Client: Which two sequences are we discussing?

Consultant: The target is 7,8-dihydroneopterin aldolase from Rhodobacterales, possibly one domain of it, an enzyme of folate biosynthesis. The binder is a 67-residue minibinder.

Target: MLEQIYVKDYVCDAEIGVFESEYGLNQRLMFNITLDVDYSNVIRSDNLSDVLSYEIIIEAINKYLSEKRLNLLETLADNICNYCLLKREVKMIDIRIEKLDRINGSLGVRLVRRRE

Starting binder: SNYGFSDEDVDELVDLIAEAEEERGVLDSVLILSVLLDFLPDALKHFKDEVEYYAFMAGLRERVENN

Co-folded model of the target and the binder:
């Protein structure tokens, strides 16, 4: 049984970017992240401690924004994908990260990763 | 425009990305960037800012998806 958990329109301030115009400045990043999660083992065990929640998504975001300044959104997205996929219940991650302060609109990256 | 890459360079990049997509089974920004940096390690110096960079990356993806 697959279920989706997600974070929608989650905005953080972060210092990121390889270009000189980005140095020393916080910018708003918007995250849209969906996981396909297989709850089959949790349902059979009836163990609430085995329930994977959206908190893994927030944990991943906070971890990789706090460890060090990153140059590339691609690196941030890849790190978050790999972190979430460490949980075997996670079968797919769809991540979009957008910079909100660079144009009249947004720009960023989207990754879709599947286990296997 | 192509931000200092020739038409021939862009054609080669598109071919390399398509080959990598076939091997990996997915097309995303990380795959495109890895191919770009393998092609030219200093590729990011072609762009004055992230707007040019993401426009070029989006153009490469569109070419791979459509042509």
């Amino acid at each position: 049984m697959l279920e989706q958990i997600y974070v929608k329109d989650y905005v953080c301030d972060a210092e990121i970017g390889v270009f000189e115009s980005e140095y020393g400045l916080n910018q708003r990043l918007m995250f849209n992240i969906t996981l396909d999660v297989d709850y089959s083992n949790v349902i059979r065990s009836d163990n609430l401690s085995d329930v994977l929640s959206y908190e893994i998504i927030i944990e991943a975001i906070n971890k990789y924004l706090s460890e060090k300044r990153l140059n590339l959104l691609e690196t941030l997205a890849d790190n978050i994908c790999n972190y979430c996929l460490l949980k075997r219940e996670v079968k797919m991650i769809d991540i979009r990260i957008e910079k909100l302060d660079r144009i009249n609109g947004s720009l960023g990256v989207r990754l879709v990763r599947r286990r296997e | 425009s192509n931000y200092g890459f020739s038409d021939e360079d862009v054609d080669e990049l598109v071919d390399l990305i398509a080959e990598a997509e076939e091997e990996r089974g997915v097309l995303d920004s990380v795959l495109i960037l890895s191919v770009l940096l393998d092609f030219l390690p200093d590729a990011l110096k072609h762009f004055k800012d992230e707007v040019e960079y993401y426009a070029f990356m989006a153009g490469l993806r569109e070419r791979v998806e459509n042509n």

Client: How far can I trust what you say about them?

Consultant: Treat it all as computed. The structures are models, and each verdict comes from how a structure prediction program scores the interface, not from a laboratory measurement. Whether any of these designs really binds is unknown.

Client: What does the site look like?

Consultant: It mixes greasy and charged surface. The target's F19 and V18 sit in a loop, near L72 and the helix residues E74 and D78. Strand residues L107, V109 and L111 add more greasy surface. Around them are acidic E22 and basic K99, R102 and R113. The starting binder meets this with a loop residue, D28, then helix 2 (S29, V30, L33), a second loop (L44, F47) and helix 3 (E50, V51, Y53, Y54).

Client: Trial 1 pairs D28->L, in the loop before helix 2, with L33->R, on that helix. Does this variant show enhanced affinity over the parent sequence?

Consultant: No, predicted affinity is diminished. In the parent sequence, the binder's D28 touches the target's L111 and forms a salt bridge with R113, while L33 rests against E74. Leucine cannot make that salt bridge, which may be part of the cost. The variant's modelled pose is too uncertain to show what R33 does, and the two substitutions can't be separated. Neither is kept.

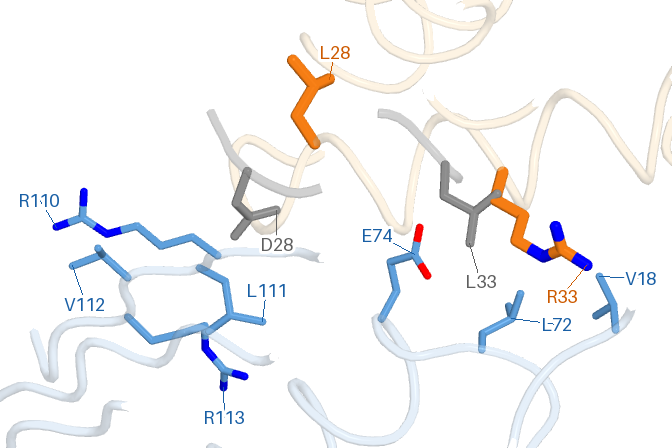
D28->L and L33->R near the target's E74, L111 and R113, with old side chains in gray, new ones in orange and target residues in blue. Each close-up shows one of several predicted models, with close polar atoms joined by dashes; the text follows the consensus of the predictions, so the two can differ.

Client: Trial 2 keeps D28->L but pairs it with Y53->F on helix 3. Is that bad news for binding?

Consultant: Yes, predicted binding suffers. The binder's Y53 lies against the target's F19 and E74 and also hydrogen-bonds to E74. Phenylalanine keeps the ring but has no hydroxyl, so it can't replace that bond. D28->L again removes the charge that pairs with R113. Either loss could matter, and the model gives no dependable picture of the new contacts. The parent sequence stays as it is.

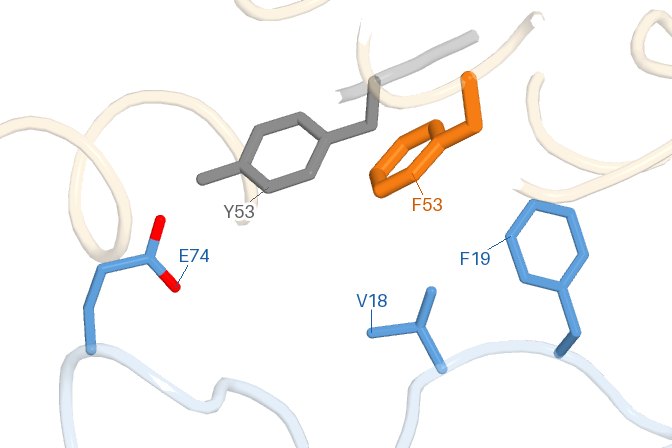
Y53->F beside the target's V18, F19 and E74.

Client: Trial 3 is a single substitution, F47->Y, in the loop before helix 3. Is it an improvement over the parent sequence?

Consultant: No, it's a predicted step backward. The binder's F47 touches the target's F19, one aromatic ring against another. Tyrosine is also aromatic but adds a polar hydroxyl, which may be less at home in a greasy contact. That is an inference, because the variant's pose isn't reliable enough to check. F47 remains.

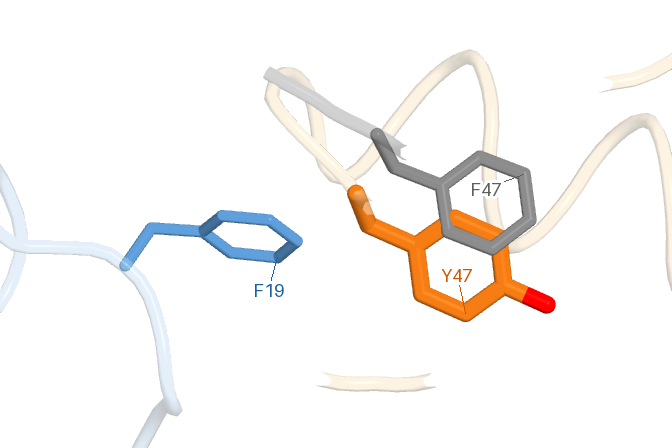
F47->Y next to the target's F19.

Client: Trial 4 tests Y53->K alone. Is it a gain or a loss for binding, in your view?

Consultant: Seemingly a loss, by the prediction. A lysine might look attractive near the acidic E74 on the target, but Y53 already hydrogen-bonds there and also covers F19. Lysine has no ring to lay against F19, and its charge doesn't appear to make up for that. How K53 would actually sit is unclear. Y53 stays.

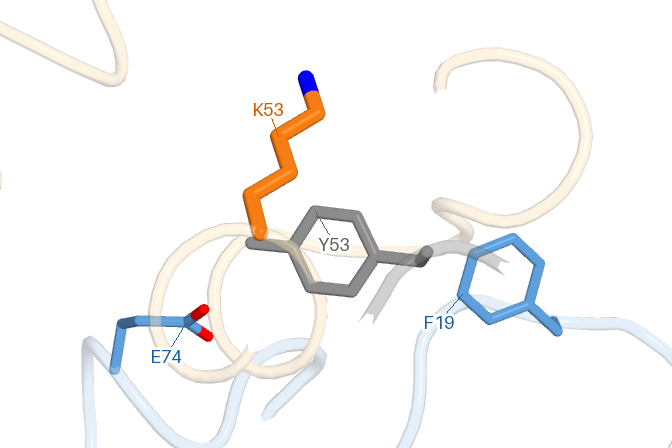
Y53->K, laid onto the earlier design's pose, near the target's F19 and E74.

Client: Trial 5 combines L44->F, in the loop after helix 2, with E50->N on helix 3. Does the variant show enhanced affinity over the parent sequence?

Consultant: Yes, predicted affinity is strongly enhanced. L44 only grazes the target's V18, F19 and L72, whereas F44 makes full contact with all three. E50 has a salt bridge with R102 but also sits close to E22, another acid. N50 gives up that salt bridge, gains hydrogen bonds to E22 and K99, and still touches R102. A neutral polar side chain may suit this mixed-charge spot better. The binder's Y54 loses its contact with V109, evidently at little cost. The trial can't divide the credit, so both substitutions carry forward into the new parent sequence.

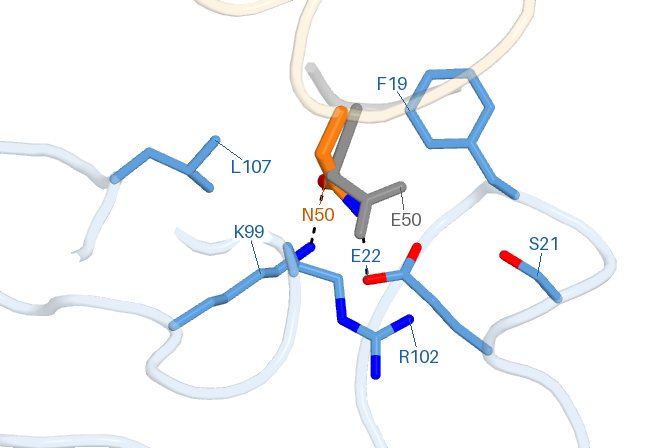
E50->N among the target's F19, E22, K99, R102 and L107.

Client: Trial 6 takes that new parent sequence and applies F47->I and N50->Y. Is this bad news for binding?

Consultant: Yes, predicted binding suffers badly. Isoleucine removes the ring that F47 sets against the target's F19. Tyrosine replaces a compact N50 that hydrogen-bonds to both E22 and K99, and its bulk may not fit there. The pose is too doubtful to say which change does more harm. Both are dropped.

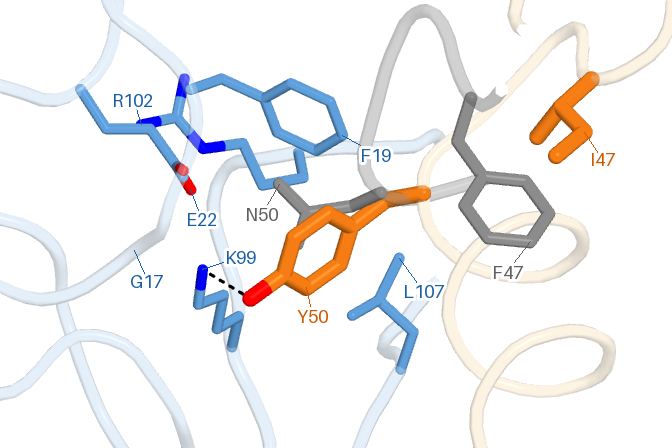
F47->I and N50->Y around the target's F19, E22, K99 and R102.

Client: Trial 7 pairs S29->V on helix 2 with Y54->A on helix 3. Is it an improvement over the parent sequence?

Consultant: No, it's a large step backward in the predictions. The binder's S29 touches the target's V109, and Y54 covers L107 and G108. Alanine is far smaller than tyrosine and probably leaves much of that surface uncovered. Valine might seem a natural partner for V109, but its own effect is hidden by the pairing. S29 and Y54 both stay.

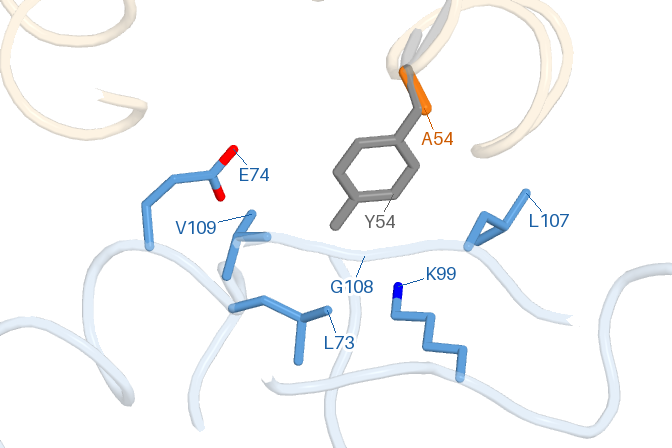
Y54->A, laid onto the earlier design's pose, near the target's L107, G108 and V109.

Client: Trial 8 applies F44->L, which restores the original residue there, together with Y53->E. Is it a gain or a loss for binding?

Consultant: Seemingly a heavy loss, as predicted. F44 spreads over the target's V18, F19 and L72, and leucine offers less surface to do so. At position 53, glutamate brings a negative charge towards the target's acidic E74, where Y53 has a hydrogen bond. Repulsion is a plausible reason, though the share of each substitution is unknown. The parent sequence is unchanged.

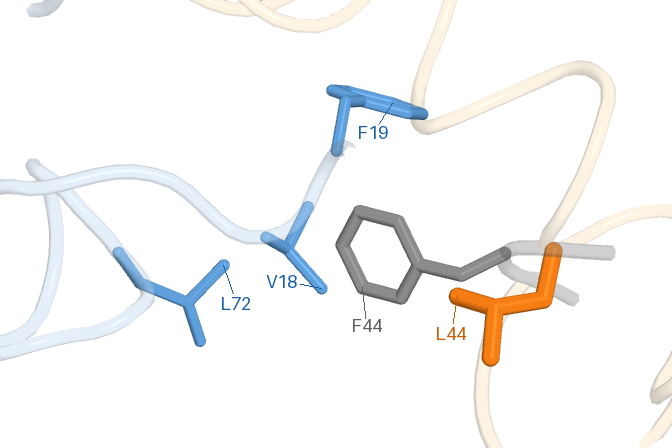
F44->L, laid onto the earlier design's pose, beside the target's V18, F19 and L72.

Client: Trial 9 joins K48->R, in the loop before helix 3, to Y53->W. Does the variant show enhanced affinity?

Consultant: No, predicted affinity is greatly diminished. The binder's K48 has only a marginal contact with the target's F19, and arginine keeps its positive charge, so the larger change is probably at position 53. Tryptophan is aromatic but bulkier than tyrosine, and it lacks the hydroxyl. That may disturb the fit against F19 and E74, although no trustworthy pose confirms it. Neither substitution is kept.

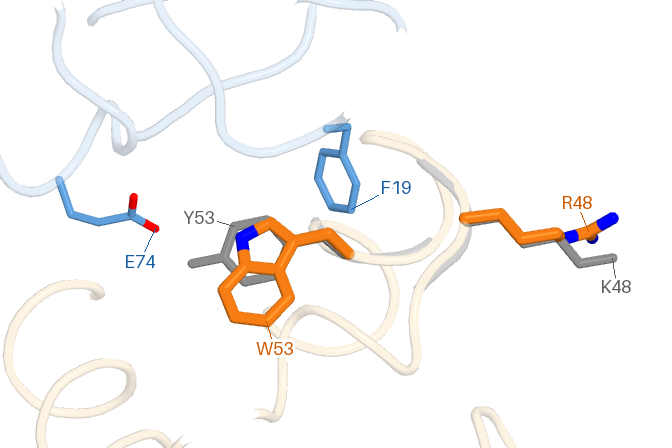
K48->R and Y53->W near the target's F19 and E74.

Client: Trial 10 changes F47->V and Y54->K. Is that bad news for binding?

Consultant: Yes, predicted binding suffers badly. Both substitutions remove an aromatic ring from the binder: F47 from the target's F19, and Y54 from L107 and G108. Valine is smaller, and lysine puts a charge where the neighbours are largely nonpolar. The pair is judged together, so neither takes the blame alone. F47 and Y54 stay.

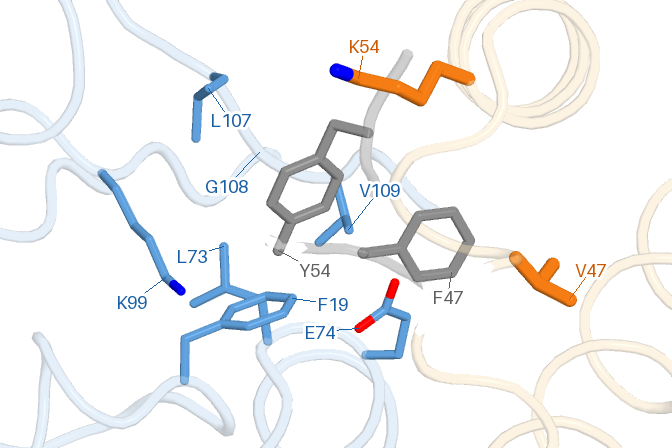
F47->V and Y54->K, laid onto the earlier design's pose, near the target's F19, L107, G108 and V109.

Client: Trial 11 tests L33->W alone on helix 2. Is it an improvement over the parent sequence?

Consultant: No, it's a large predicted step backward, and the contacts don't explain it. W33 still touches the target's L72 and E74, as L33 does. Elsewhere the binder even gains contacts, V30 with D78 and Y54 with V109. Perhaps so large a side chain is crowded here, but that is only a guess. The lesson is that more contacts don't guarantee a better prediction. L33 remains for now.

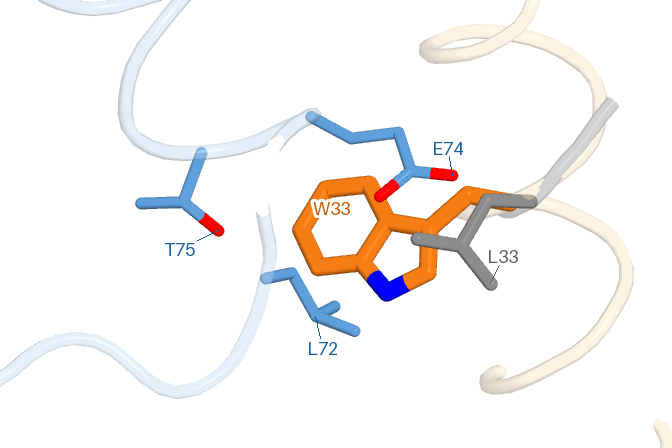
L33->W against the target's L72, E74 and T75.

Client: Trial 12 puts a different ring at the same place, L33->F. Is it a gain or a loss for binding?

Consultant: Seemingly a large loss, again by prediction. F33 keeps the contacts with the target's L72 and E74, but the binder's D28 loses its salt bridge with R113. That lost charge pairing may contribute. The parent sequence keeps L33.

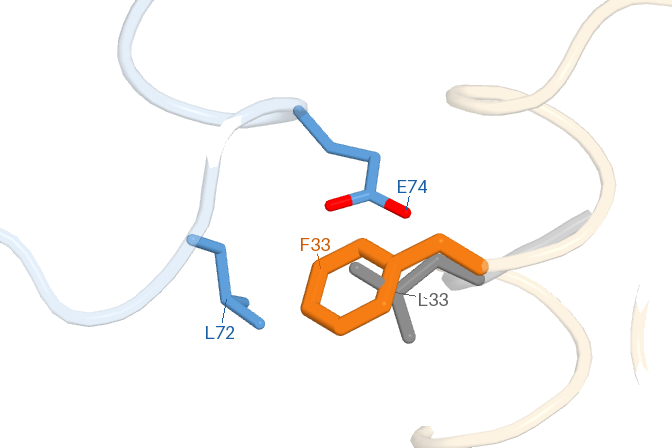
L33->F against the target's L72 and E74.

Client: Trial 13 goes smaller at that position, L33->A, and adds K48->T. Does the variant show enhanced affinity over the parent sequence?

Consultant: Yes, predicted affinity is enhanced. A33 gives up the contact with the target's L72 and keeps only the one with E74, while the binder's Y54 regains V109. A small residue may relieve crowding on helix 2. T48, like K48, has only a slight contact with F19, so its part is hard to judge. The two arrive together, and both carry forward.

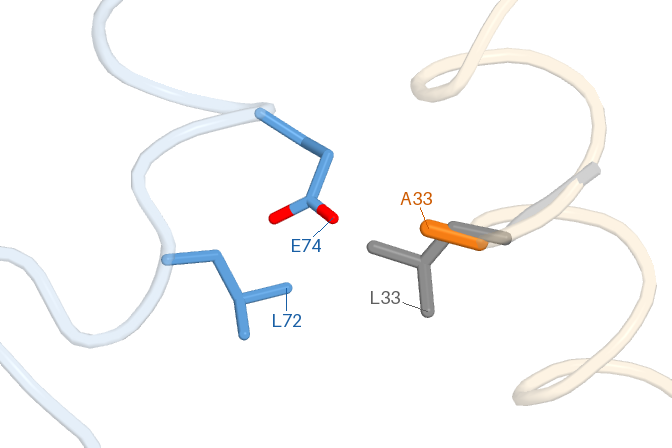
L33->A near the target's L72 and E74.

Client: Trial 14 applies S29->Q and Y53->L to that updated parent sequence. Is this bad news for binding?

Consultant: Yes, predicted binding suffers badly. Leucine has neither the ring nor the hydroxyl with which Y53 meets the target's F19 and E74. Glutamine is larger than the serine that sits against V109, so it may also fit poorly. The pose is unreliable and the effects can't be split. Both substitutions are dropped.

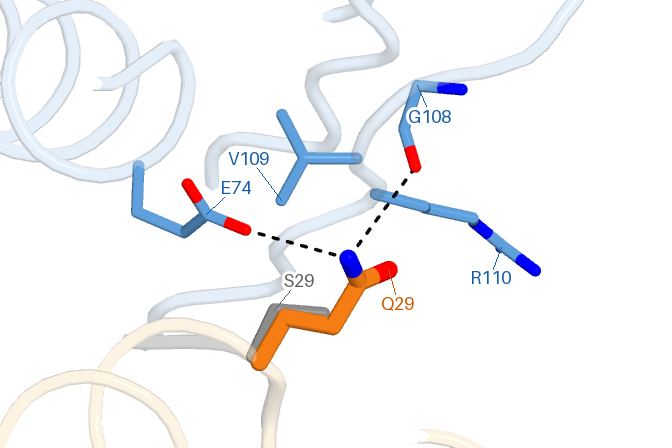
S29->Q near the target's G108, V109 and R110.

Client: Trial 15 pairs A33->N with V51->I on helix 3. Is it an improvement over the parent sequence?

Consultant: No, it's a large predicted step backward, and the contacts give little sign of why. N33 still touches the target's E74. I51 makes a firmer contact with I103 than V51 does, though V51's faint contact with L107 goes. Here too, a fuller contact doesn't bring a better result. A33 and V51 stay.

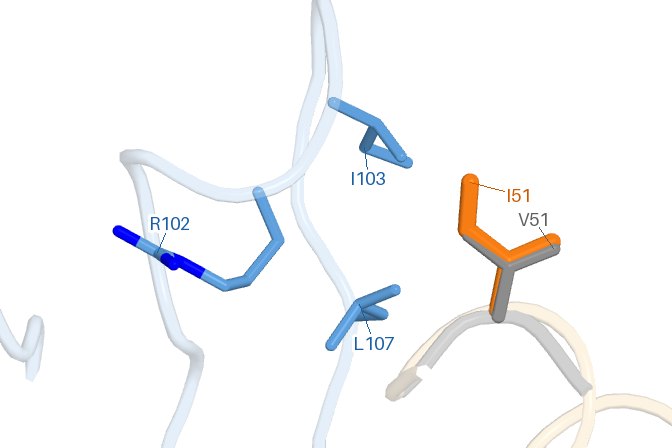
V51->I beside the target's R102, I103 and L107.

Client: Trial 16 is V30->H alone, on helix 2. Is it a gain or a loss for binding?

Consultant: Seemingly a gain, according to the prediction. V30 touches the target's E74, D78 and L111. H30 lets go of L111 but stays against the two acids. Histidine is polar and can carry a positive charge, so it may suit acidic neighbours better than valine does. As the only change, it takes the credit, and H30 joins the parent sequence.

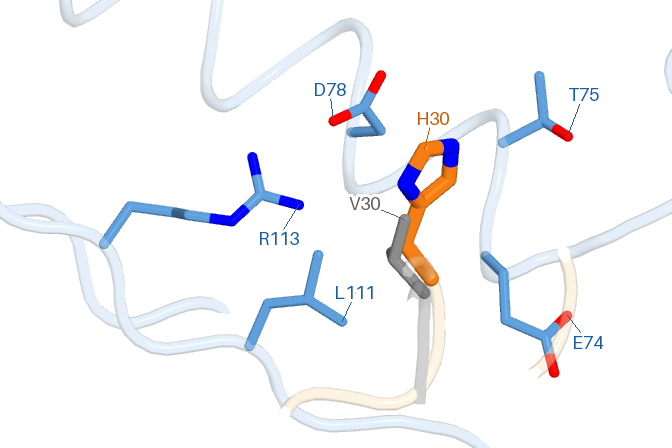
V30->H near the target's E74, D78 and L111.

Client: Trial 17 reverts one earlier change, N50->E. Does the variant show enhanced affinity?

Consultant: No, predicted affinity is diminished. E50 forms salt bridges with the target's K99 and R102, yet it sits close to E22, which has the same charge. The hydrogen bonds from N50 to E22 and K99 disappear, and the binder's Y53 loses its contact with F19. Repulsion from E22 may outweigh the new attractions. This isolates position 50 and favors asparagine over glutamate in this parent sequence. N50 stays.

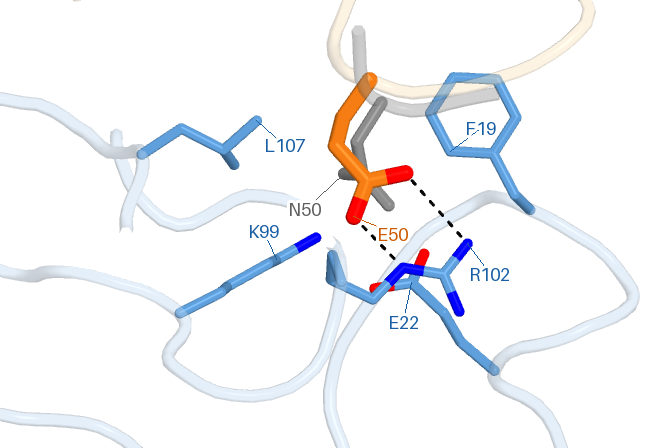
N50->E among the target's E22, K99 and R102.

Client: Trial 18 combines D28->I with H30->D. Is that bad news for binding?

Consultant: Yes, predicted binding suffers badly. Isoleucine can't keep D28's salt bridge with the target's R113, and aspartate sets a negative charge near the acids E74 and D78. Both changes look unfavorable on charge, but they are tested only as a pair and the pose is unsettled. D28 and H30 remain.

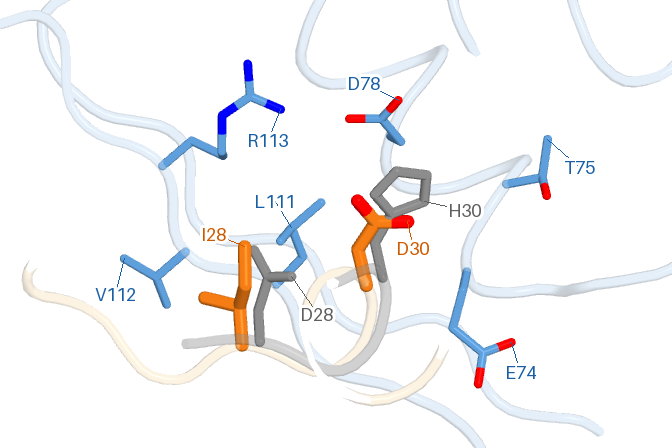
D28->I and H30->D near the target's E74, D78, L111 and R113.

Client: Trial 19 tests Y54->K by itself. Is it an improvement over the parent sequence?

Consultant: No, it's a large predicted step backward. The binder's Y54 covers the target's L107, G108 and V109. Lysine has no ring and carries a charge that this mostly nonpolar patch probably doesn't reward. With no partner substitution, the loss belongs to this change. Y54 stays.

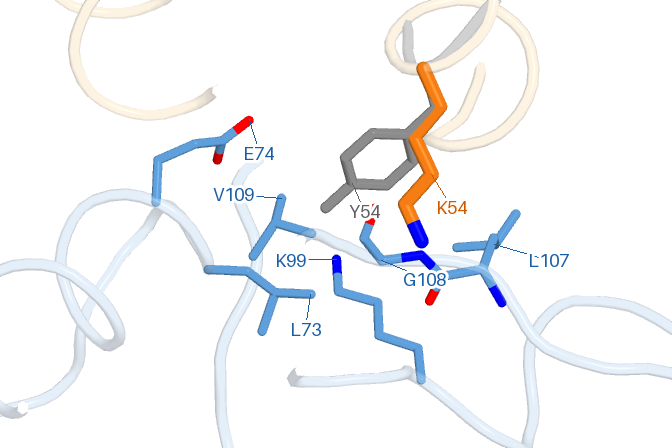
Y54->K, laid onto the earlier design's pose, near the target's L107, G108 and V109.

Client: So which sequence ends up as the best?

Consultant: The parent sequence left by trial 16. It differs from the starting binder by V30->H, L33->A, L44->F, K48->T and E50->N, and it is predicted to be far better, with a confidently modelled interface.

Final binder: SNYGFSDEDVDELVDLIAEAEEERGVLDSHLIASVLLDFLPDAFKHFTDNVEYYAFMAGLRERVENN

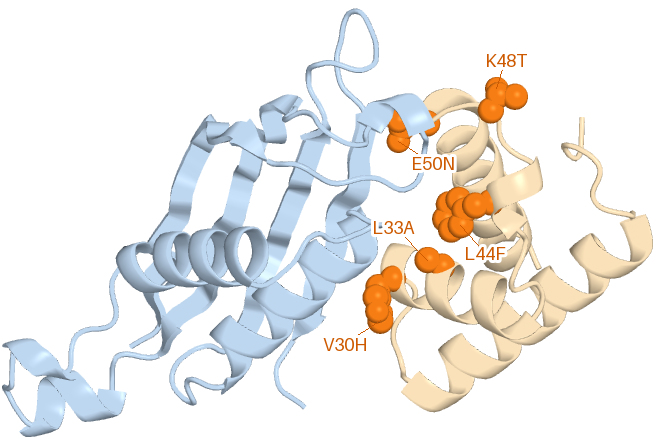
The whole final complex, with the target in pale blue, the binder in pale orange and the side chains that differ from the start as orange spheres.

Client: What does this target want from a binder?

Consultant: The predictions favor aromatic side chains over its greasy patches. Y54 should cover L107, G108 and V109, since lysine alone there costs a great deal. F47 should face F19, where even tyrosine does worse. Y53 serves both F19 and E74. Lysine alone is worse there, and phenylalanine, tryptophan, leucine and glutamate all appear in losing pairs. F44 looks useful against V18, F19 and L72, though it is never tested alone.

Client: And the charged and smaller positions?

Consultant: At position 50, near both E22 and K99, the predictions favor a neutral, hydrogen-bonding asparagine over glutamate. At position 30, histidine beats valine beside E74 and D78, and aspartate there is best avoided, although it is tested only in a pair. Keeping D28 opposite R113 seems wise, since leucine and isoleucine appear only in losing pairs. Position 33 seems to want something small: tryptophan and phenylalanine each lose alone, while alanine gains alongside K48->T. S29 and V51 are best left as they are, with less certainty, because their substitutions are never tested alone.

Client: What is the general habit to take away?

Consultant: Match the character of each patch before adding bulk. Rings suit the greasy surface, neutral polar groups suit mixed charges, and acids are risky beside acids. Don't simply count contacts either, because tryptophan at position 33 adds some and is still predicted to be much worse.